A glutamine, flanked by a valine and a phenylalanine, sits on a helix among greasy and charged side chains. It belongs to our target, the phage tail assembly chaperone (TAC) from Eubacteriales, for which we are refining a nanobody. Every structure and every change in binding here comes from computation, not experiment.

The target: MSSIDFNLREKKYLTITLNNEKKTTIMVLSPSKKVMNKLVRIKDLIGNESKDISEDEQINLLYETCSIVMSRNKGGITIEKELLEEIFDIDDVQFFLNKYMEFVGSRIKGKN

The starting nanobody: EVQLVESGGGLVQAGGSLRLSCVASGIFFFFLSSAWYRQPPGNERDWVATISFKSGKSADSVKGRFTVSRDNAKNTLYLQMNSLEPEDTATYYCWDKFQEIWGQGTLVTVSS

Structure prediction before any mutation:
């Protein structure tokens, strides 16, 4: 018999260190299909004049998305939205999401 | 790395209109807080218009004539320029606050 254990597959990750007191370090994984779908949906909602979403709701969705993305990590550590609301300003959220998408894009387009 | 590329410049008669585009490279980029600047020949770079979330502002010299907008589904920032005057002749640059990056510029020449 042969078997495949998906837990043994090598995966690439983005290592980040948060600016909280503990300096929490996590290895963020590539997005699952569910996470990617959420990223696409949030991108469509933000800054679109045809959507009935307030500025405060847009900011909240950005922090929520950041929490969901970071919580997909090798250690299985949940990064709560509330923590990010305490330690990140909006520039930090945008910076992380852009860096994360560069990471995702480099898997597709980068060198071996 | 994100890059900004402006287009849509050219020669136009006074009283005419142009629409400039600024396209961002990258899979997941948001124009959240971004601006247009212009540099008239032999002069310094001046602020023209800014967009932040769902609101925009313009410089007094262009108020009512120029409108900034964006479409994040297309990774594009726009500047609609109406009632153009020879004094609007300049190289126009887009700028993004969070990435702290500039485009290469697109030349607009307004003839009388």
């Amino acid at each position: 018999m042969s078997s495949i254990d998906f837990n043994l597959r090598e995966k690439k990750y983005l290592t980040i260190t948060l600016n909280n007191e503990k300096k929490t370090t996590i290895m963020v994984l590539s997005p699952s299909k569910k996470v990617m779908n959420k990223l696409v949906r949030i991108k469509d909602l933000i800054g679109n004049e045809s959507k009935d979403i307030s500025e405060d709701e847009q900011i909240n969705l950005l922090y929520e998305t950041c929490s969901i993305v970071m919580s997909r990590n090798k250690g299985g550590i949940t990064i709560e939205k509330e923590l990010l609301e305490e330690i990140f300003d909006i520039d930090d959220v945008q910076f992380f999401l852009n860096k994360y998408m560069e990471f995702v894009g480099s898997r597709i387009k980068g060198k071996n | 790395e994100v890059q900004l590329v402006e287009s849509g410049g050219g020669l136009v008669q006074a009283g005419g209109s142009l629409r400039l585009s600024c396209v961002a490279s990258g899979i997941f980029f948001f124009f959240l807080s971004s601006a247009w600047y212009r540099q008239p020949p032999g002069n310094e770079r001046d602020w023209v218009a800014t967009i932040s979330f769902k609101s925009g502002k313009s410089a007094d010299s262009v108020k009512g004539r120029f409108t900034v907008s964006r479409d994040n589904a297309k990774n594009t920032l726009y500047l609609q320029m109406n009632s153009l005057e020879p004094e609007d002749t300049a190289t126009y640059y887009c700028w993004d606050k969070f990435q702290e990056i500039w485009g290469q510029g697109t030349l607009v020449t307004v003839s009388s």

Numbering runs sequentially along each chain, without an antibody scheme. Replacements are always in the nanobody, and each mutant builds on the incumbent, the best design so far. The first incumbent has no reliably predicted position on the target.

## Mutant 1

Following Phe30→Leu and Phe53→Met, the target is predicted to be bound better than by the starting design. A definite pose appears: Leu30 in CDR1 lies against target Ile42, Lys43 and Met101, and Met53 in CDR2 against target Leu62. These flexible hydrophobic side chains may settle more easily than rings, though we cannot separate their effects. We keep both.

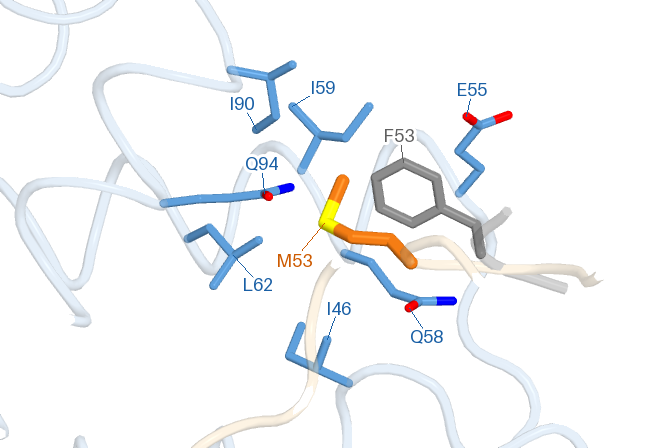
Phe53→Met near target Glu55, Ile59 and Leu62, with the old side chain gray, the new one orange and the target blue. Throughout, dashed lines are the polar contacts of just the one model drawn; the description keeps to bonds found in a majority of the models.

## Mutant 2

The Ser33→His, Phe98→Ala variant, set against the incumbent, is a far stronger predicted binder. His33 only grazes target Asp91 and Gln94, giving up serine's hydrogen bond to that glutamine. Ala98 in CDR3 retains the ring's contacts with target Asp91, Gln94 and Phe95, but releases target Asn98, which binder Phe29 now meets. Perhaps shedding bulk lets the loops seat better. Both replacements stay.

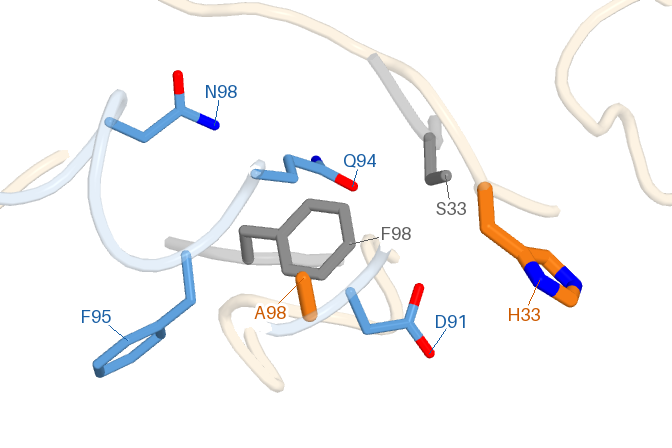
Phe98→Ala and Ser33→His beside target Asp91, Gln94, Phe95 and Asn98.

## Mutant 3

Next comes Phe29→Tyr with Lys54→Leu, whose computed binding is on par with the incumbent's. Each newcomer keeps its predecessor's partner, target Asn98 and Glu55 respectively. Hydrogen bonds to target Gln94 appear elsewhere while other packing is lost, plausibly an even trade. The incumbent stays.

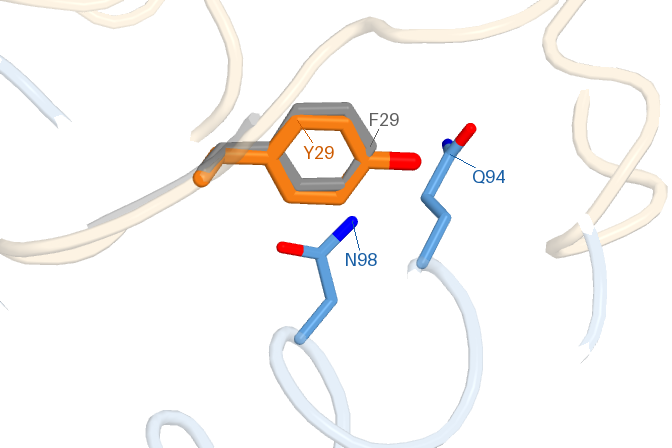
Phe29→Tyr beside target Gln94 and Asn98.

## Mutant 4

With Lys54→Arg and Lys97→Arg, we expect the target to be bound better than by the incumbent. Lys54 rested on target Glu55; Arg54 instead hydrogen-bonds to the backbone of target Ile53, in a loop. Arg97 preserves the salt bridge to target Asp91. Arginine's reach and extra donors may help, though neither replacement is tested alone. This is our new incumbent.

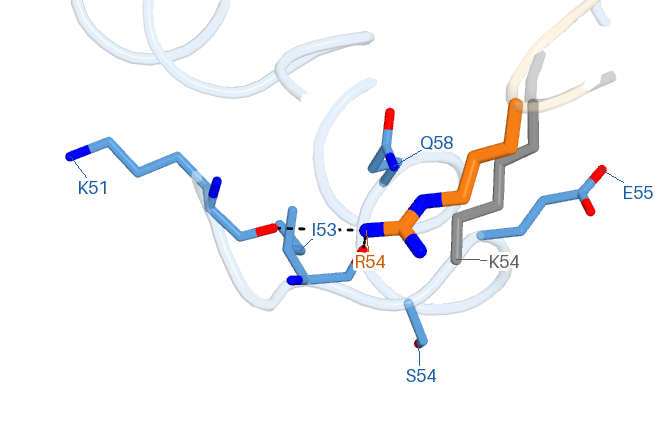
Lys54→Arg near target Ile53, Glu55 and Gln58.

## Mutant 5

The Ser34→Glu, Gln99→Leu variant is predicted to match the incumbent. Glu34 hydrogen-bonds to target Gln94, where serine had no lasting partner, and Leu99 adds target Asn98 to the existing contact with Phe95. The extra contacts bring no evident benefit, and we adopt neither.

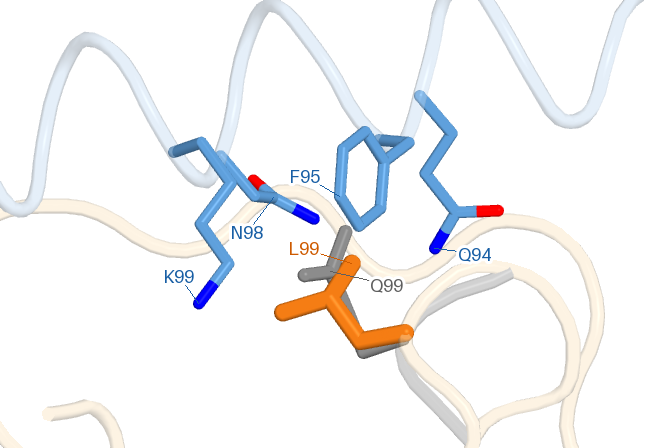
Gln99→Leu beside target Phe95 and Asn98.

## Mutant 6

For Ile27→Val with Leu30→Gly, modelled binding is far weaker than the incumbent's. Val27 trades target Gly105 for Glu102. Gly30 loses leucine's packing on target Lys43 and its backbone hydrogen bond to Asn98. Glycine removes a side chain and loosens the backbone, which may unsettle CDR1. We discard the pair.

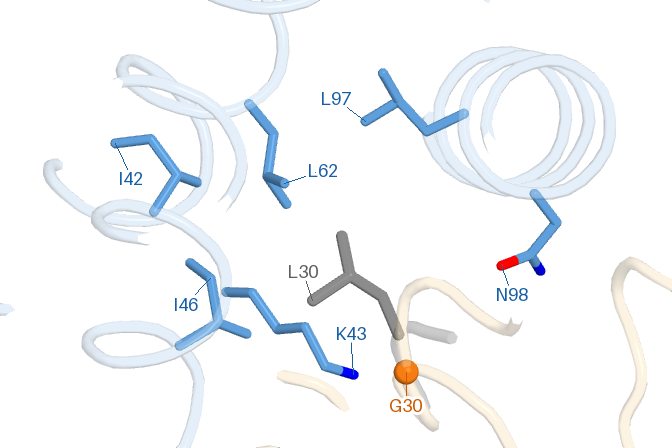
Leu30→Gly near target Lys43, Ile46 and Asn98.

## Mutant 7

Following Phe28→Asn, Phe29→Leu, Phe31→Thr and Ala98→Tyr, predicted binding falls far below the incumbent's. No dependable pose remains. Phe28 had covered target Leu39, Lys43, Leu97 and Met101, a greasy patch ill suited to asparagine, and tyrosine restores bulk at binder position 98. Either could matter, and nothing is retained.

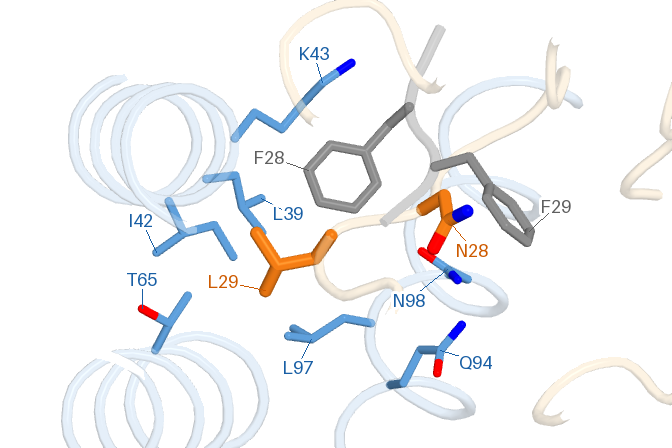
Phe28→Asn and Phe29→Leu, laid onto the earlier design's pose, near target Leu39, Lys43, Leu97 and Asn98.

## Mutant 8

The variant with Phe29→Arg, Leu32→Trp, Arg97→Thr and Gln99→Glu is a far weaker predicted binder than the incumbent. Again the pose is uncertain. Tryptophan may be too large for Leu32's place against target Leu62, Ile90 and Gln94, and threonine cannot form the salt bridge to target Asp91. We drop all four.

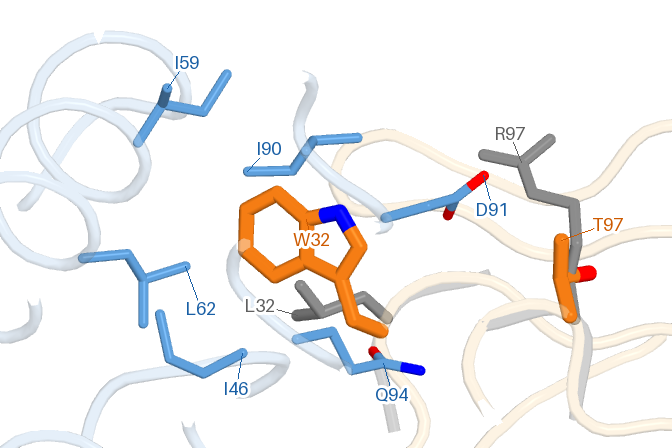
Leu32→Trp and Arg97→Thr near target Leu62, Ile90, Asp91 and Gln94.

## Mutant 9

Now take Gly56→Thr with Gln99→Leu, where computed binding is level with the incumbent's. Binder position 56 makes no steady contact either way. Leu99 again touches target Phe95 and Asn98, apparently to little effect, so the incumbent stands.

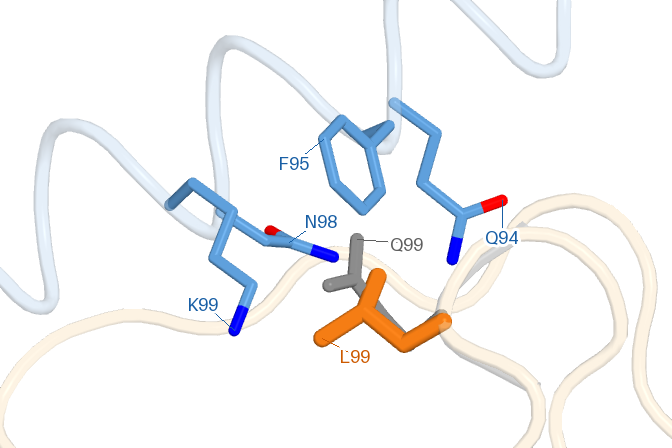
Gln99→Leu near target Gln94, Phe95 and Asn98.

## Mutant 10

After Phe28→Leu, Asp96→Gln, Ala98→Val and Gln99→Leu, the target is predicted to be bound far worse than by the incumbent. Leu28 reaches target Met36 but leaves Leu97. Gln96 loses aspartate's hydrogen bond to target Gln94. Val98 and Leu99 gain contacts, which evidently do not compensate. None is kept.

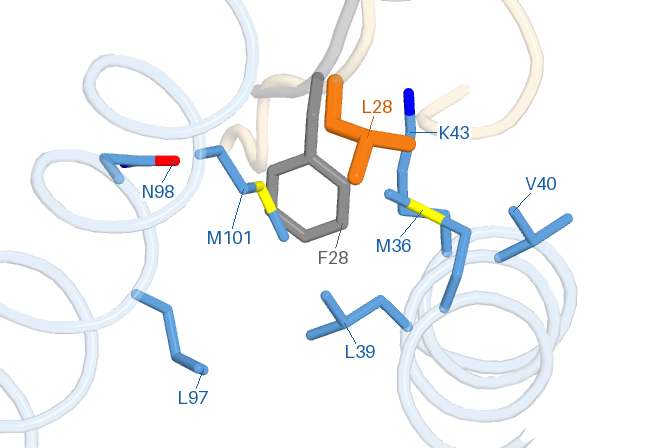
Leu replacing Phe28 (Phe28→Leu) among target Met36, Leu39, Lys43 and Met101.

## Mutant 11

The Leu30→His, Met53→Phe variant is expected to bind far more weakly than the incumbent. His30 only brushes target Lys43 and Gln94, losing leucine's backbone hydrogen bonds. Phe53 touches more than methionine did, adding target Ile46 and Ile59, so the disturbed CDR1 is the likelier culprit. We keep the incumbent.

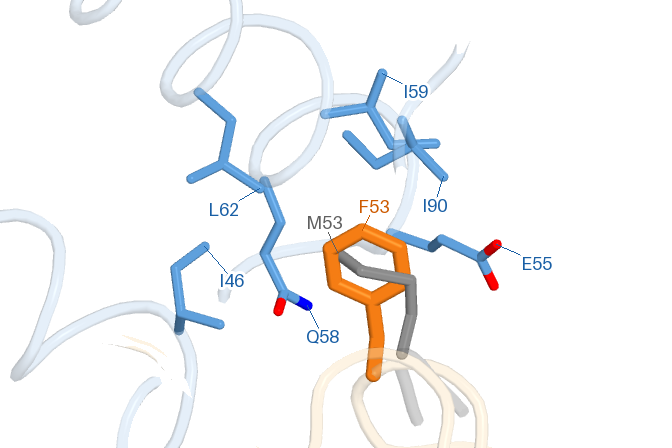
Met53→Phe near target Ile46, Glu55, Ile59 and Leu62.

## Mutant 12

Pair Ser34→Glu with Gly56→Thr, and predicted binding is equivalent to the incumbent's. Glu34 again finds target Gln94, while Thr56 stays unengaged. A hydrogen bond may merely repay the cost of taking polar groups out of water. Neither goes forward.

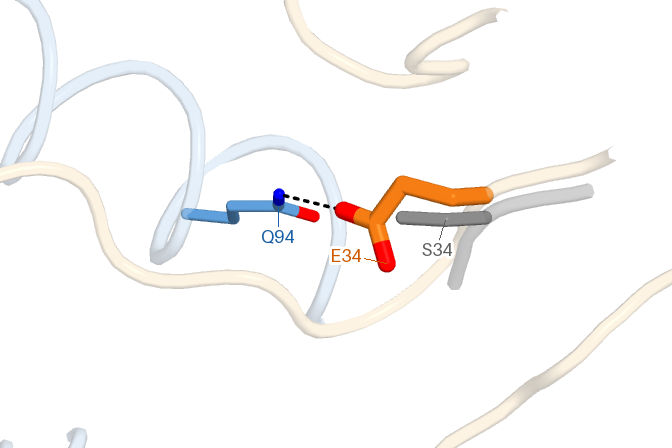
Ser34→Glu beside target Gln94.

## Mutant 13

Following Phe29→Val, Met53→Leu, Arg97→Lys and Gln99→Leu, modelled binding is much worse than the incumbent's. Val29 scarcely reaches target Asn98, where the ring had rested. Leu53 exchanges target Leu62 for Ile59, and Leu99 slips off target Phe95. Lys97 keeps the salt bridge, so lost packing seems the better explanation. We set these aside.

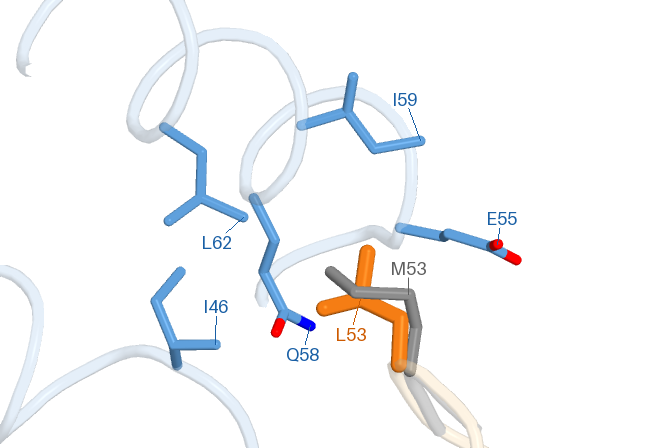
Met53→Leu near target Glu55, Gln58, Ile59 and Leu62.

## Mutant 14

The Phe28→Tyr, Ala98→Gly variant is a much weaker predicted binder than the incumbent. Tyr28 leaves target Leu39, Leu97 and Met101, perhaps because its hydroxyl is costly to bury. Gly98 has only glancing contacts where alanine's methyl rested on target Asp91 and Gln94. Both are dropped.

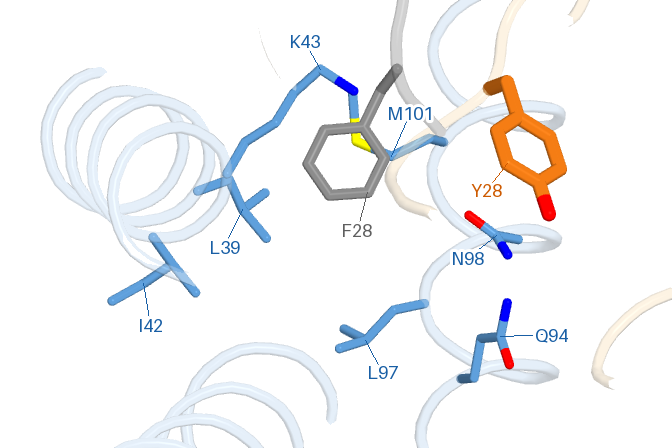
Phe28→Tyr near target Leu39, Lys43, Leu97 and Met101.

## Mutant 15

Here we combine Phe31→Met, Ser34→Glu, Ser52→Leu and Gln99→Leu, and computed binding is stronger than the incumbent's. Glu34 and Leu99 repeat contacts that earlier brought no gain. Met31, like its predecessor, only skims target Gln94, and Leu52 newly skims target Ile90. These local contacts explain little. But CDR1 rearranges, with Phe29 moving onto target Leu39 and Ile42 as Phe28 leaves Leu39 and Lys43, which may improve the fit. All four go forward.

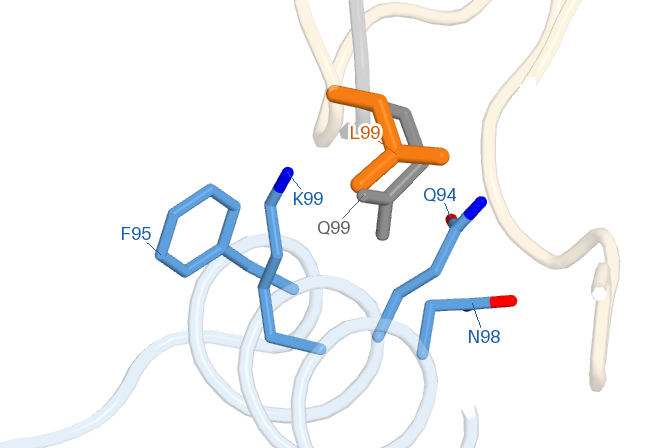
Gln99→Leu beside target Phe95, Asn98 and Lys99.

## Mutant 16

With Leu30→Thr and Glu34→His, the target is expected to be bound far worse than by the new incumbent. Short, polar Thr30 loses packing on target Lys43 and Ile46 and the backbone hydrogen bond to Asn98. His34 loses the bond to target Gln94. Since serine served about as well as glutamate earlier, suspicion falls on Thr30. We keep neither.

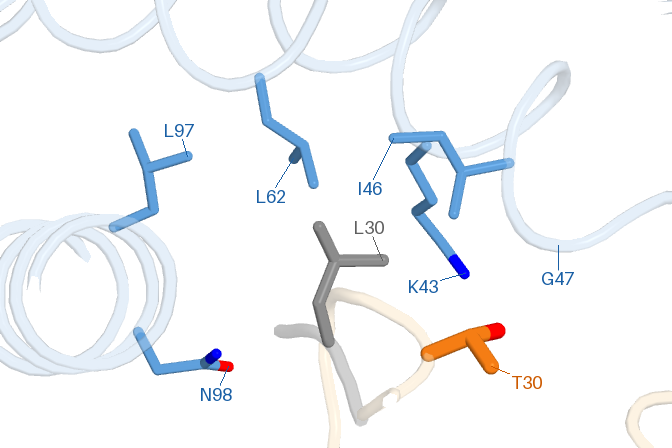
Leu30→Thr near target Lys43, Ile46 and Asn98.

## Mutant 17

The Phe29→Leu, Ala98→Leu variant is predicted to bind far more weakly than the incumbent. Its placement becomes unreliable. Phe29 had nestled among target Leu39, Ile42, Lys43, Leu97, Asn98 and Met101. Leucine may underfill that space while overfilling alanine's, and the incumbent remains.

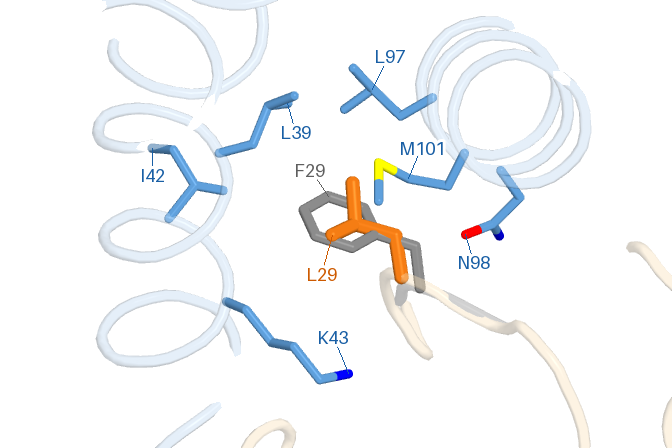
Phe29→Leu among target Leu39, Ile42, Leu97 and Met101.

## Mutant 18

For Glu34→Leu with Met53→Leu, modelled binding is weaker than the incumbent's. Leu34 cannot supply glutamate's hydrogen bond to target Gln94. Leu53 keeps target Glu55 and Ile59 but loses Gln58, Leu62 and Ile90, perhaps lacking methionine's reach. Neither is adopted.

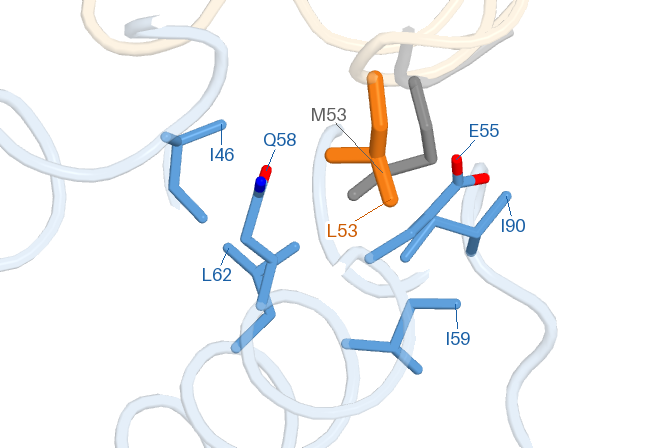
Met53→Leu near target Glu55, Ile59, Leu62 and Ile90.

## What the target wants

Our best design is mutant 15, predicted to bind far better than the start, with a confidently modelled interface.

Its sequence: EVQLVESGGGLVQAGGSLRLSCVASGIFFLMLHEAWYRQPPGNERDWVATILMRSGKSADSVKGRFTVSRDNAKNTLYLQMNSLEPEDTATYYCWDRALEIWGQGTLVTVSS

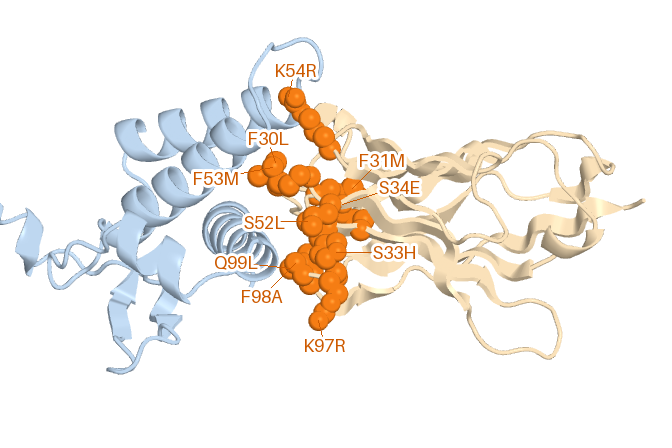
The final complex, with the target pale blue, the nanobody pale orange and side chains that differ from the start as orange spheres.

Because replacements came in groups, preferences at single positions are inferences. The predictions favor a hydrophobic CDR1: an aromatic at position 29 against target Leu39, Ile42, Leu97 and Met101, Leu30 against target Lys43 and Ile46, and Leu32 against target Leu62 and Ile90. They also favor retaining Phe28. In CDR2, they favor flexible Met53 across target Ile59, Leu62 and Ile90, with Arg54 donating hydrogen bonds nearby.

Our opening glutamine, target Gln94, is the polar hub. It hydrogen-bonds to the binder's backbone at positions 30, 32 and 33, and to Glu34 and Asp96, although adding a partner does not by itself improve predicted binding. Beside it and target Asp91, the predictions favor a small alanine at binder position 98.

They argue against shrinking the ring at 29, putting glycine or polar residues at 30, and either enlarging or removing the methyl at 98. For this target, they reward side chains of the right size and shape more than sheer number of contacts.